Client: How does a nanobody grip a surface that mixes charged side chains, small hydrophobic patches and exposed backbone? My target is a DUF4440 domain-containing protein from Actinomycetota.

Target sequence: MSAMQDPQADGETLYREFIGAVAAKDWNAVDAILAADFQSVHTDGARDKAKEMEMLKAEDLGQLSLTDFTSTRAGDTIVATHWLSVEETINGSRLSTKPAPRLTVWRQGAAGWQIIAIANLNPA

Starting nanobody: QVQLVESGGGLVQVGGSLRLSCVVSGSTFSYYLVGWYRQAPGKRREMVADIFAGDITDYAGSVKGRFTISRDNAKKTSYLQMNNVKPEDTGVYYCRLLKRGRYWGQGTQVTVSS

This is the structural model for those sequences.
């Protein structure tokens, strides 16, 4: 059973499955994980689901490190934070590998857990 | 139907080495997303190492530099090489597949003795 289908999943397990799907370029899985009402905020502005999908498809991930997960749950909502360091490029340009914090909000619905919000706190 | 079978556990002396294997059957192991986890007596199951597509890896801080995760795509197998083992490495080691339909194996016991 996917973590997305596990009512007792935690934020670390959920996020690792999500980033694994992105690393694999499994866009059907990524599309299923991002909620239709998804939104995110990044240093360059806010994104809806369509824009987030566009940006994820333009990325090439390399080595990564996921540390310091903290996760809280209230009913059908999980709020998780962690640090991420990742080697990545967008359209051939290398991005910073400095560890940066992430906040991810998950909602459990009839189809399983989905991401409804991400805050990306990369340094400017 | 997906099955994961761990093997290679056993008794090992402090400072010694073991290699664990996880064989996956019945699944599309096409992007080979495998994780290794462990559970010590009285503790929660904890992540040890993940291997994602493109041989992207991540390790728990407590094992980094001592353990190495790898895979052999032809054999649908992931390996966890455990070097310089410590008493705190004792526990049941599980593998899981990170693709949709997450699956756990039954586990393999590793016991580190002094």
């Amino acid at each position: 059973m996917s973590a997305m289908q596990d009512p007792q999943a935690d934020g670390e397990t959920l996020y690792r499955e999500f980033i694994g799907a992105v690393a694999a370029k499994d866009w059907n899985a990524v599309d299923a994980i991002l909620a239709a009402d998804f939104q995110s905020v990044h240093t360059d502005g806010a994104r809806d689901k369509a824009k987030e999908m566009e940006m994820l498809k333009a990325e090439d991930l390399g080595q990564l490190s996921l540390t310091d997960f903290t996760s809280t749950r209230a009913g059908d909502t999980i709020v998780a934070t962690h640090w991420l360091s990742v080697e990545e490029t967008i359209n051939g340009s290398r991005l910073s590998t400095k560890p940066a914090p992430r906040l991810t909000v998950w909602r459990q619905g009839a189809a399983g857990w989905q991401i409804i919000a991400i805050a990306n706190l990369n340094p400017a | 139907q997906v099955q994961l079978v761990e093997s290679g556990g056993g008794l090992v002396q402090v400072g010694g080495s073991l290699r664990l294997s996880c064989v996956v059957s019945g699944s599309t192991f096409s992007y080979y997303l495998v994780g290794w986890y462990r559970q010590a007596p009285g503790k929660r199951r904890e992540m040890v190492a993940d291997i994602f597509a493109g041989d992207i890896t991540d390790y728990a801080g407590s094992v980094k530099g001592r353990f190495t995760i790898s895979r052999d795509n032809a054999k649908k197998t992931s390996y966890l090489q455990m070097n310089n083992v410590k008493p705190e490495d004792t526990g049941v080691y599980y593998c899981r597949l990170l693709k949709r339909g997450r699956y756990w194996g039954q586990g393999t016991q590793v016991t580190v003795s002094s």

Consultant: It has to fit the surface while compensating polar groups for the water they lose. Every structure and outcome here is a computed prediction, untested by experiment. Numbering runs sequentially along each chain, without an antibody scheme, and each candidate is compared with the best design so far, the template.

Client: Binder K99, in CDR3, forms a salt bridge with target D26. Tighter or looser binding after K99R?

Consultant: Tighter, by prediction, so R99 enters the template. It has no steady target contact, but binder Y32 now lies against target A21 and D26 and hydrogen-bonds to D26. Any benefit seems indirect.

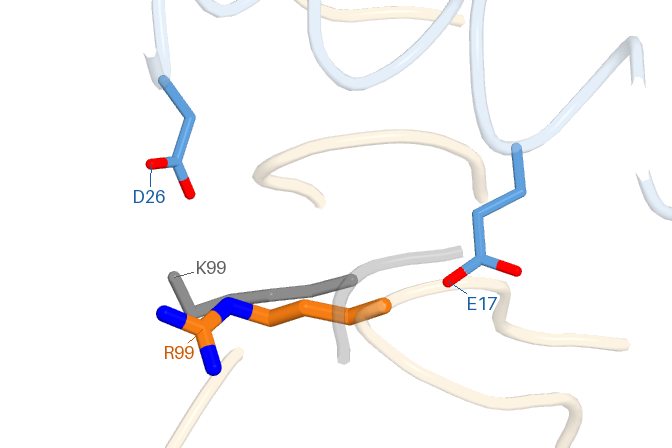
K99R near target E17 and D26, with the old side chain gray, the new one orange and target residues blue. Each close-up shows one of several predicted models, with close polar atoms joined by dashes; a bond that most other predictions lack is treated as absent in the text.

Client: Binder T57, in CDR2, hydrogen-bonds to target Q63 through both backbone and side chain. Does T57W leave binding intact?

Consultant: No, it severely impairs predicted binding, and T57 stays. The candidate cannot be placed reliably on the target. Perhaps the bulky indole does not fit where a small hydroxyl does.

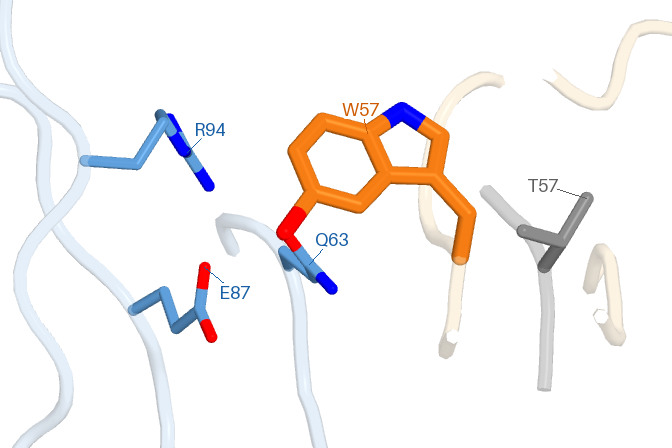
T57W with target Q63, E87 and R94.

Client: Binder D58 makes a salt bridge with target R16 and rests against L64. My claim: D58K binds better than the template. Agree or disagree?

Consultant: Disagree; it is predicted to bind far worse, so D58 remains. No convincing complex emerges, probably because lysine turns attraction to target R16 into repulsion.

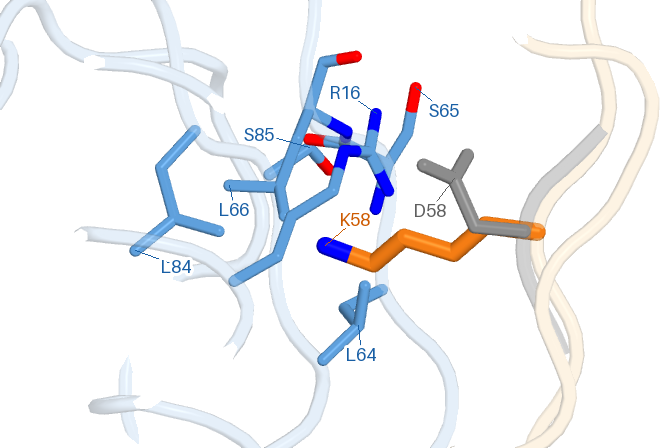
D58K overlaid on the template's pose, beside target R16, L64, S65 and L66.

Client: Binder Y32, in CDR1, touches target A21, A24 and D26, hydrogen-bonding to the last. Would Y32K help or hurt the interaction?

Consultant: Help, the prediction says, and K32 is carried forward. It keeps those neighbours, adds target G20 and forms a salt bridge with D26. Binder R96 and R102 gain contacts with target E17, a salt bridge in R96's case, while binder F52 leaves target L64 and binder R102 leaves target T13. Better charge pairing plausibly outweighs the losses.

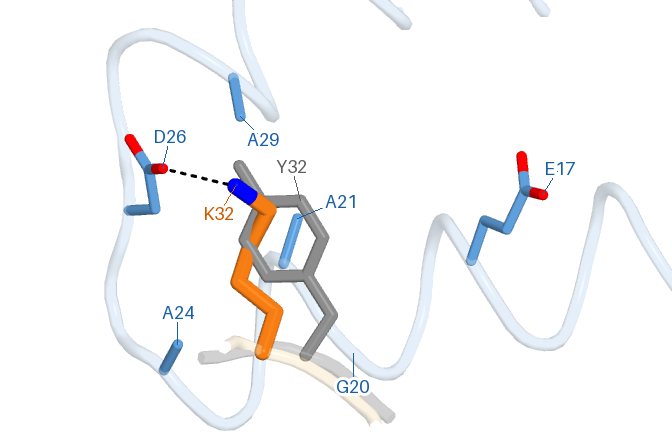
Y32K among target G20, A21, A24 and D26.

Client: Binder D55 only grazes target Q63, whereas binder D58 now pairs with target R16, contacts L64 and S65, and hydrogen-bonds to the L66 backbone. Tighter or looser after D55N+D58E?

Consultant: Much looser in the prediction, so neither is kept. With no trustworthy pose, I cannot divide the blame, although lengthening the well-connected D58 is a reasonable suspect.

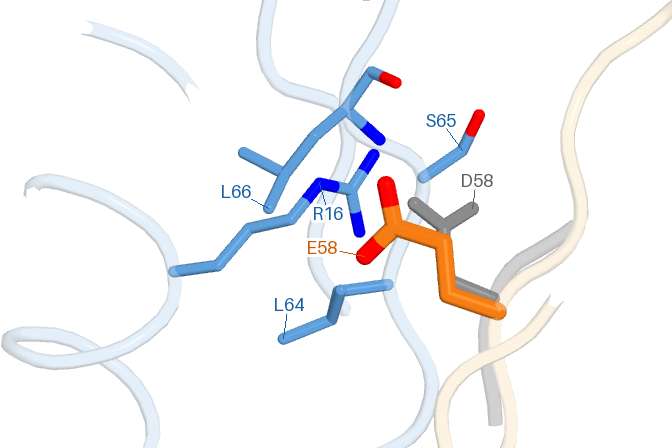
D58E overlaid on the template's pose, with target R16, L64, S65 and L66.

Client: Binder L33, in CDR1, just brushes target R16. Does L33N leave binding intact?

Consultant: Yes, and predicted binding improves, making this the template. N33 sits against target G20 and hydrogen-bonds to its backbone. The nanobody shifts: binder R100 bonds to the backbone of target A111 and W113, while binder K32 loses packing against target G20, A21 and D26. Glycine leaves its backbone accessible, which likely suits a small amide partner.

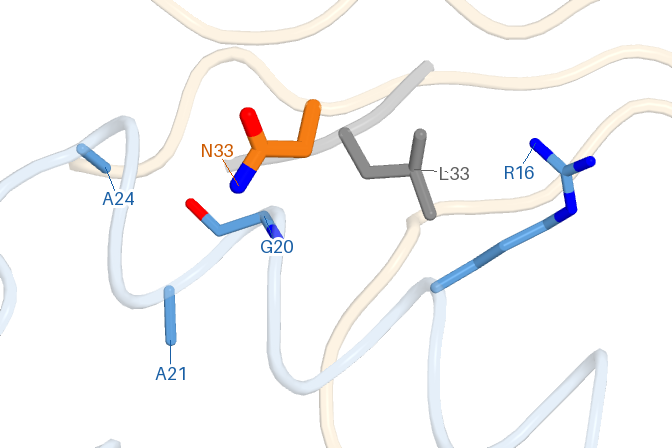
L33N with target R16, G20, A21 and A24.

Client: Binder Y31 now has only marginal contact with target D26. I claim Y31Q is a better binder than the template. Agree?

Consultant: Disagree; computed binding is about equal, and the template keeps Y31. Glutamine finds no lasting partner, suggesting that this position contributes little directly.

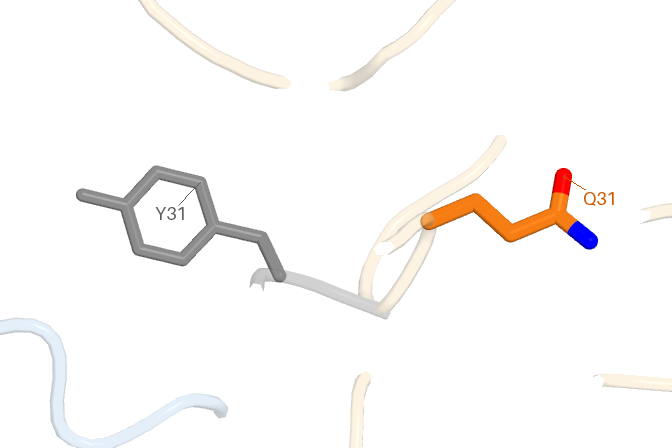
Y31Q with the old binder laid onto the new pose and no target residue near enough to draw.

Client: Binder I56 nestles against target L61, G62, Q63 and L64, while binder D58 holds target R16 and L64 through L66. Would I56E+D58E help or hurt?

Consultant: Hurt badly, as modelled, and the template stands. No dependable binding arrangement appears. Putting a charge against the target's leucines could be costly, but this pair cannot isolate that effect.

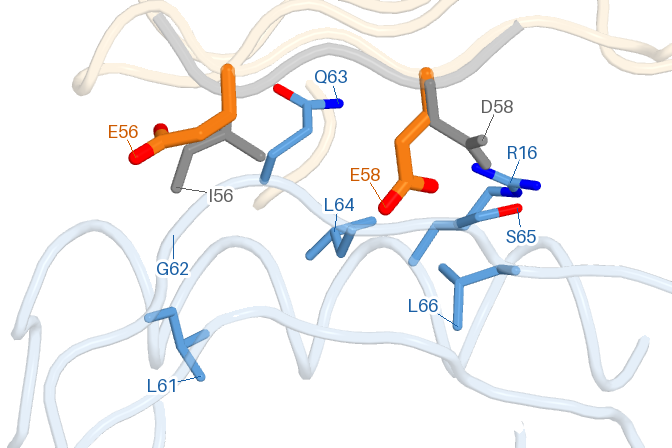
I56E+D58E overlaid on the template's pose, near target R16 and L61 through L66.

Client: Suppose only binder I56 changes, on that same stretch from target L61 to L64. Tighter or looser after I56N?

Consultant: Far looser, by prediction, so I56 stays. Asparagine contacts only target G62, hydrogen-bonding to its backbone, and binder F52 regains target L64. Apparently neither replaces isoleucine's broad hydrophobic packing.

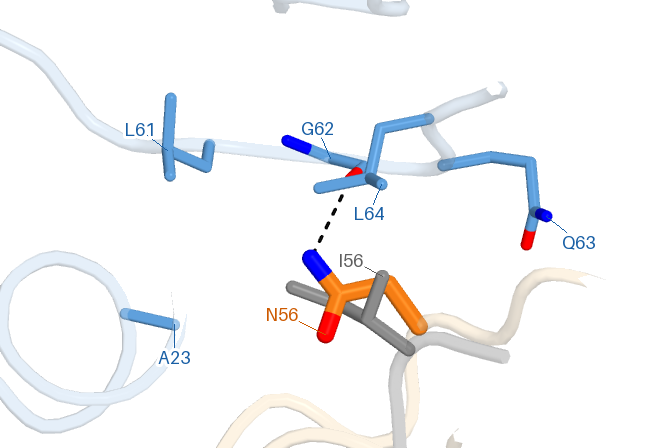
I56N beside target L61, G62, Q63 and L64.

Client: Binder D50, in CDR2, also forms a salt bridge with target R16. Does D50Y leave binding intact?

Consultant: No, modelled binding suffers greatly, and D50 is retained. Tyrosine leans on target R16 but cannot balance its charge. The pose moves, separating binder N33 from target G20 and breaking binder R96's bridge to target E17. The aspartate probably helps position the whole interface.

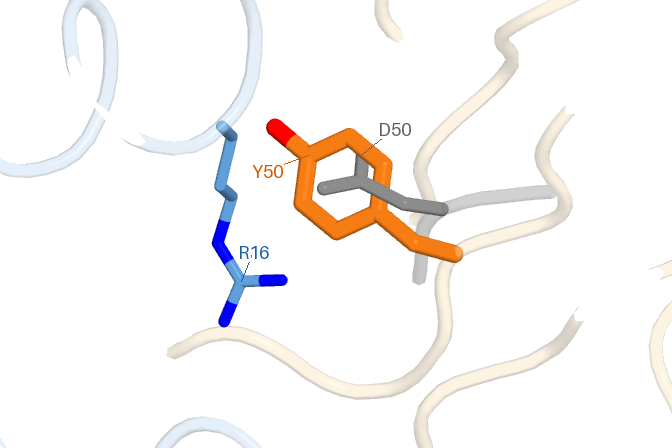
D50Y next to target R16.

Client: Binder D55 still skims target Q63, and binder D58 engages target R16 and L64 through L66. Claim: D55E+D58E, which preserves both charges, beats the template. Agree or disagree?

Consultant: Disagree; it is expected to bind far worse and is dropped. E55 has no stable contact, while E58 keeps the salt bridge and backbone bond. In the shifted pose, binder F52 and T57 gain target L64, and binder L98 gains target E17. However, binder I56, R96 and R100 lose interactions with target Q63, E17 and A111, respectively. Extra length may displace the nanobody, though the contacts don't clearly explain so large a decline.

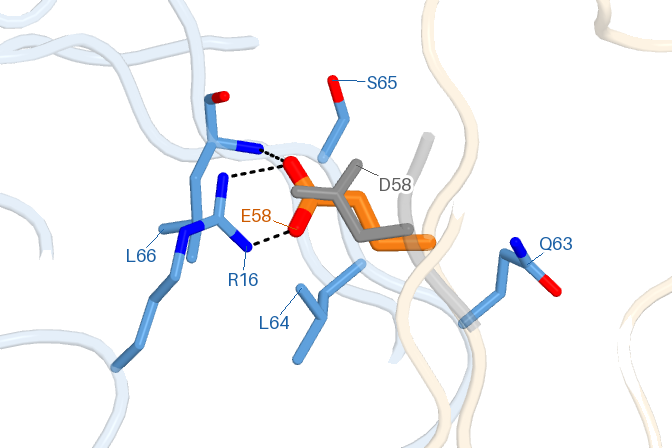
D58E with target R16 and Q63 through L66.

Client: Would I56E alone help or hurt, given that the binder's isoleucine covers target L61 through L64?

Consultant: Hurt, and heavily, in the prediction; the template is unchanged. No credible pose results, so this mutation needs no contribution from D58E to do damage. Together with I56N, it suggests that this patch prefers a nonpolar partner.

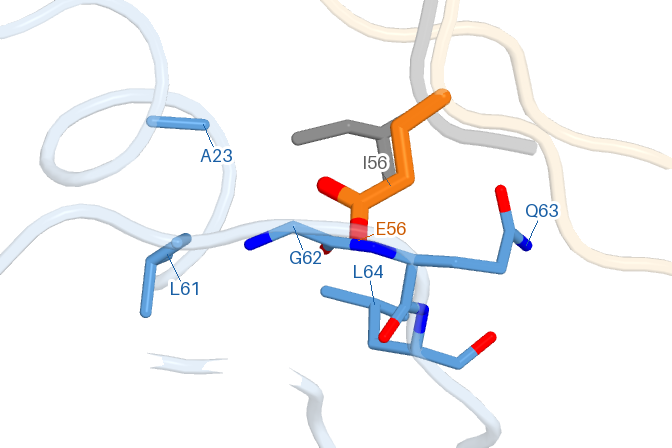
I56E overlaid on the template's pose, beside target A23 and L61 through L64.

Client: Binder F52, in CDR2, lies against target I19 and G20. Tighter or looser after F52I?

Consultant: Predicted binding is much looser, so F52 stays. Isoleucine touches target I19 and L64 but misses G20. As the pose shifts, binder N33 loses target G20 and binder I56 loses target L61. Some contacts form elsewhere, but binder R96 approaches the similarly charged target R16. A flat ring probably fits over the helix at glycine better than a branched chain does.

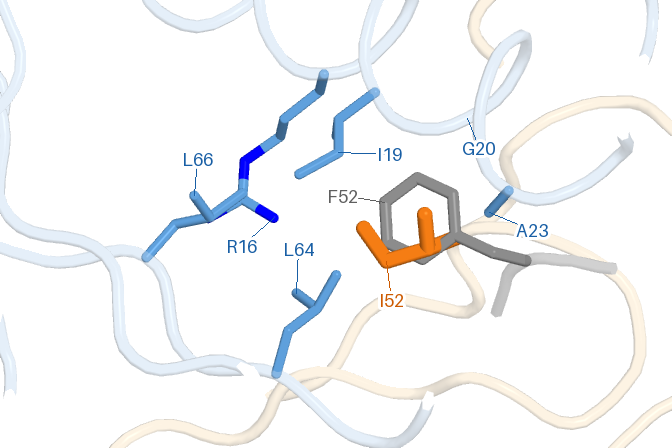
F52I among target R16, I19, G20, A23 and L64.

Client: In CDR3, binder R99 scarcely reaches target E17, while binder R102 touches target Q8 and hydrogen-bonds to the P7 backbone. Does R99K+R102D leave binding intact?

Consultant: Yes, predicted binding is essentially untouched, and the template stays as it is. K99 remains at the fringe of target E17, and D102 has no persistent contact. The interactions of binder R102 therefore look dispensable.

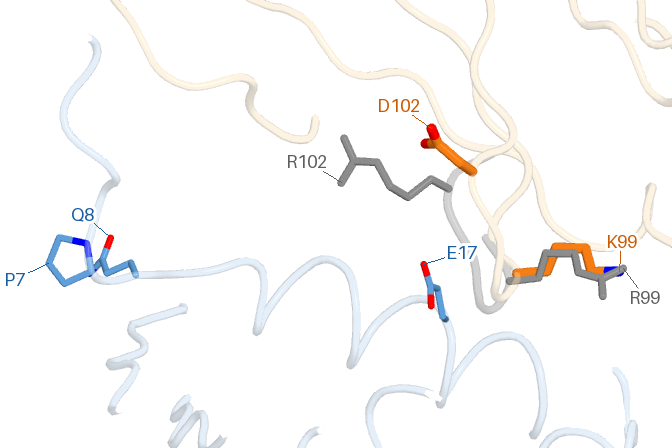
R99K+R102D with target P7, Q8 and E17.

Client: Binder Y31 grazes target D26, and binder R102 meets target P7 and Q8. Claim: Y31F+R102G binds better than the template. Agree or disagree?

Consultant: Agree, it is predicted to bind better, and both mutations join the template. F31 makes no steady contact and G102 only brushes target D6, but the binder's framework gains contacts: Y37 with target T13, and R45 with target Q8. Removing a long arginine might let the framework approach, though neither mutation can be credited alone.

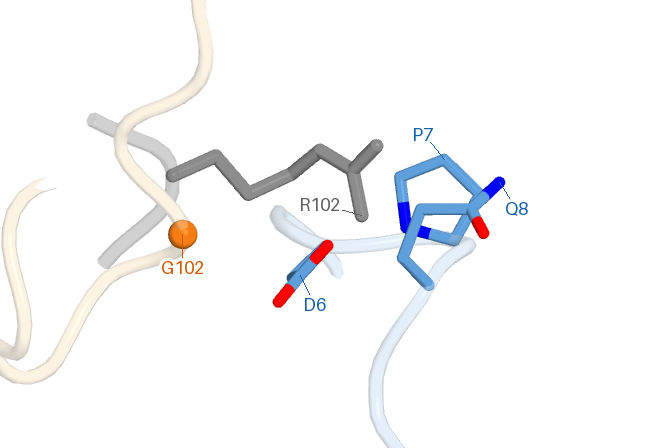
R102G near target D6, P7 and Q8.

Client: Binder D58 still pairs with target R16, touches L64 and S65, and bonds to the L66 backbone. Would D58L help or hurt?

Consultant: Hurt greatly, according to the prediction, so D58 is kept. Leucine touches all those residues but supplies neither the salt bridge nor the hydrogen bond. The pose changes: binder F52 gains target A23, while binder R45, L98 and R100 lose target Q8, R16 and A111, respectively. Packing alone seems insufficient here.

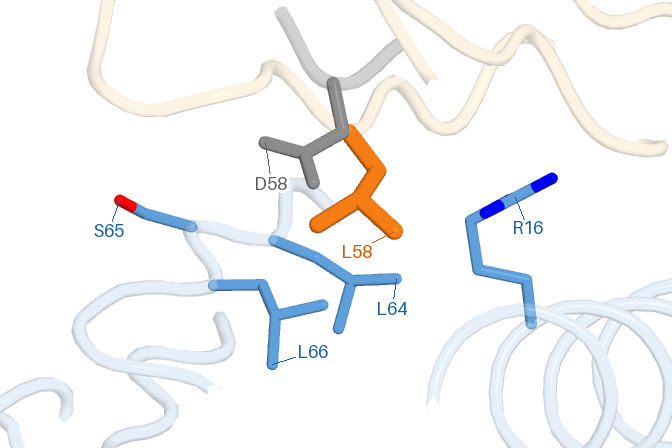
D58L beside target R16, L64, S65 and L66.

Client: Which design comes out best overall?

Consultant: The one carrying Y31F+Y32K+L33N+K99R+R102G. It is predicted to bind far better than the starting nanobody, with a confidently modelled interface.

Final sequence: QVQLVESGGGLVQVGGSLRLSCVVSGSTFSFKNVGWYRQAPGKRREMVADIFAGDITDYAGSVKGRFTISRDNAKKTSYLQMNNVKPEDTGVYYCRLLRRGGYWGQGTQVTVSS

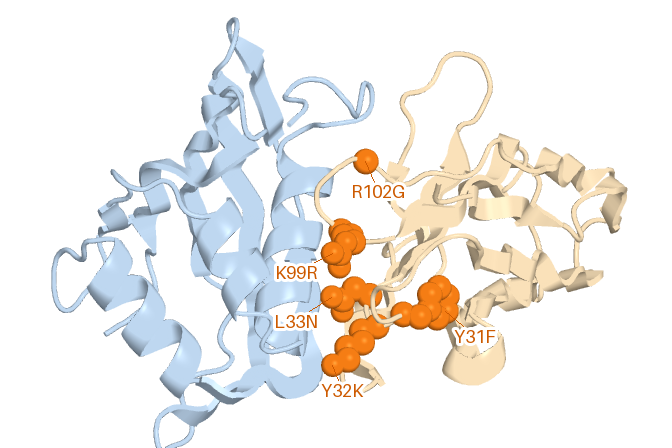
The whole final complex, with the target pale blue, the binder pale orange and side chains that differ from the start as orange spheres.

Client: So what does this target want from a binder?

Consultant: The predictions favor a CDR2 that meets target R16 with short acidic side chains, D50 and D58. They also favor aromatic binder F52 over target I19 and G20, hydrophobic binder I56 along target L61 through L64, and compact binder T57 beside target Q63.

Around that core, they favor a small amide at binder 33 for the backbone of target G20, and lysine over tyrosine at binder 32. Binder R44 and R96 pair with target D10 and E17, and binder R100 reaches the backbone of target A111 and W113, although no mutation tests those arginines. Binder positions 31, 99 and 102 appear more forgiving.

The predictions argue against removing either aspartate facing target R16, making binder 56 polar, trading the ring at 52 for isoleucine, or putting tryptophan at 57. Even glutamate at binder 58 deserves caution: it appears only alongside other mutations, but every such candidate is predicted to bind far worse.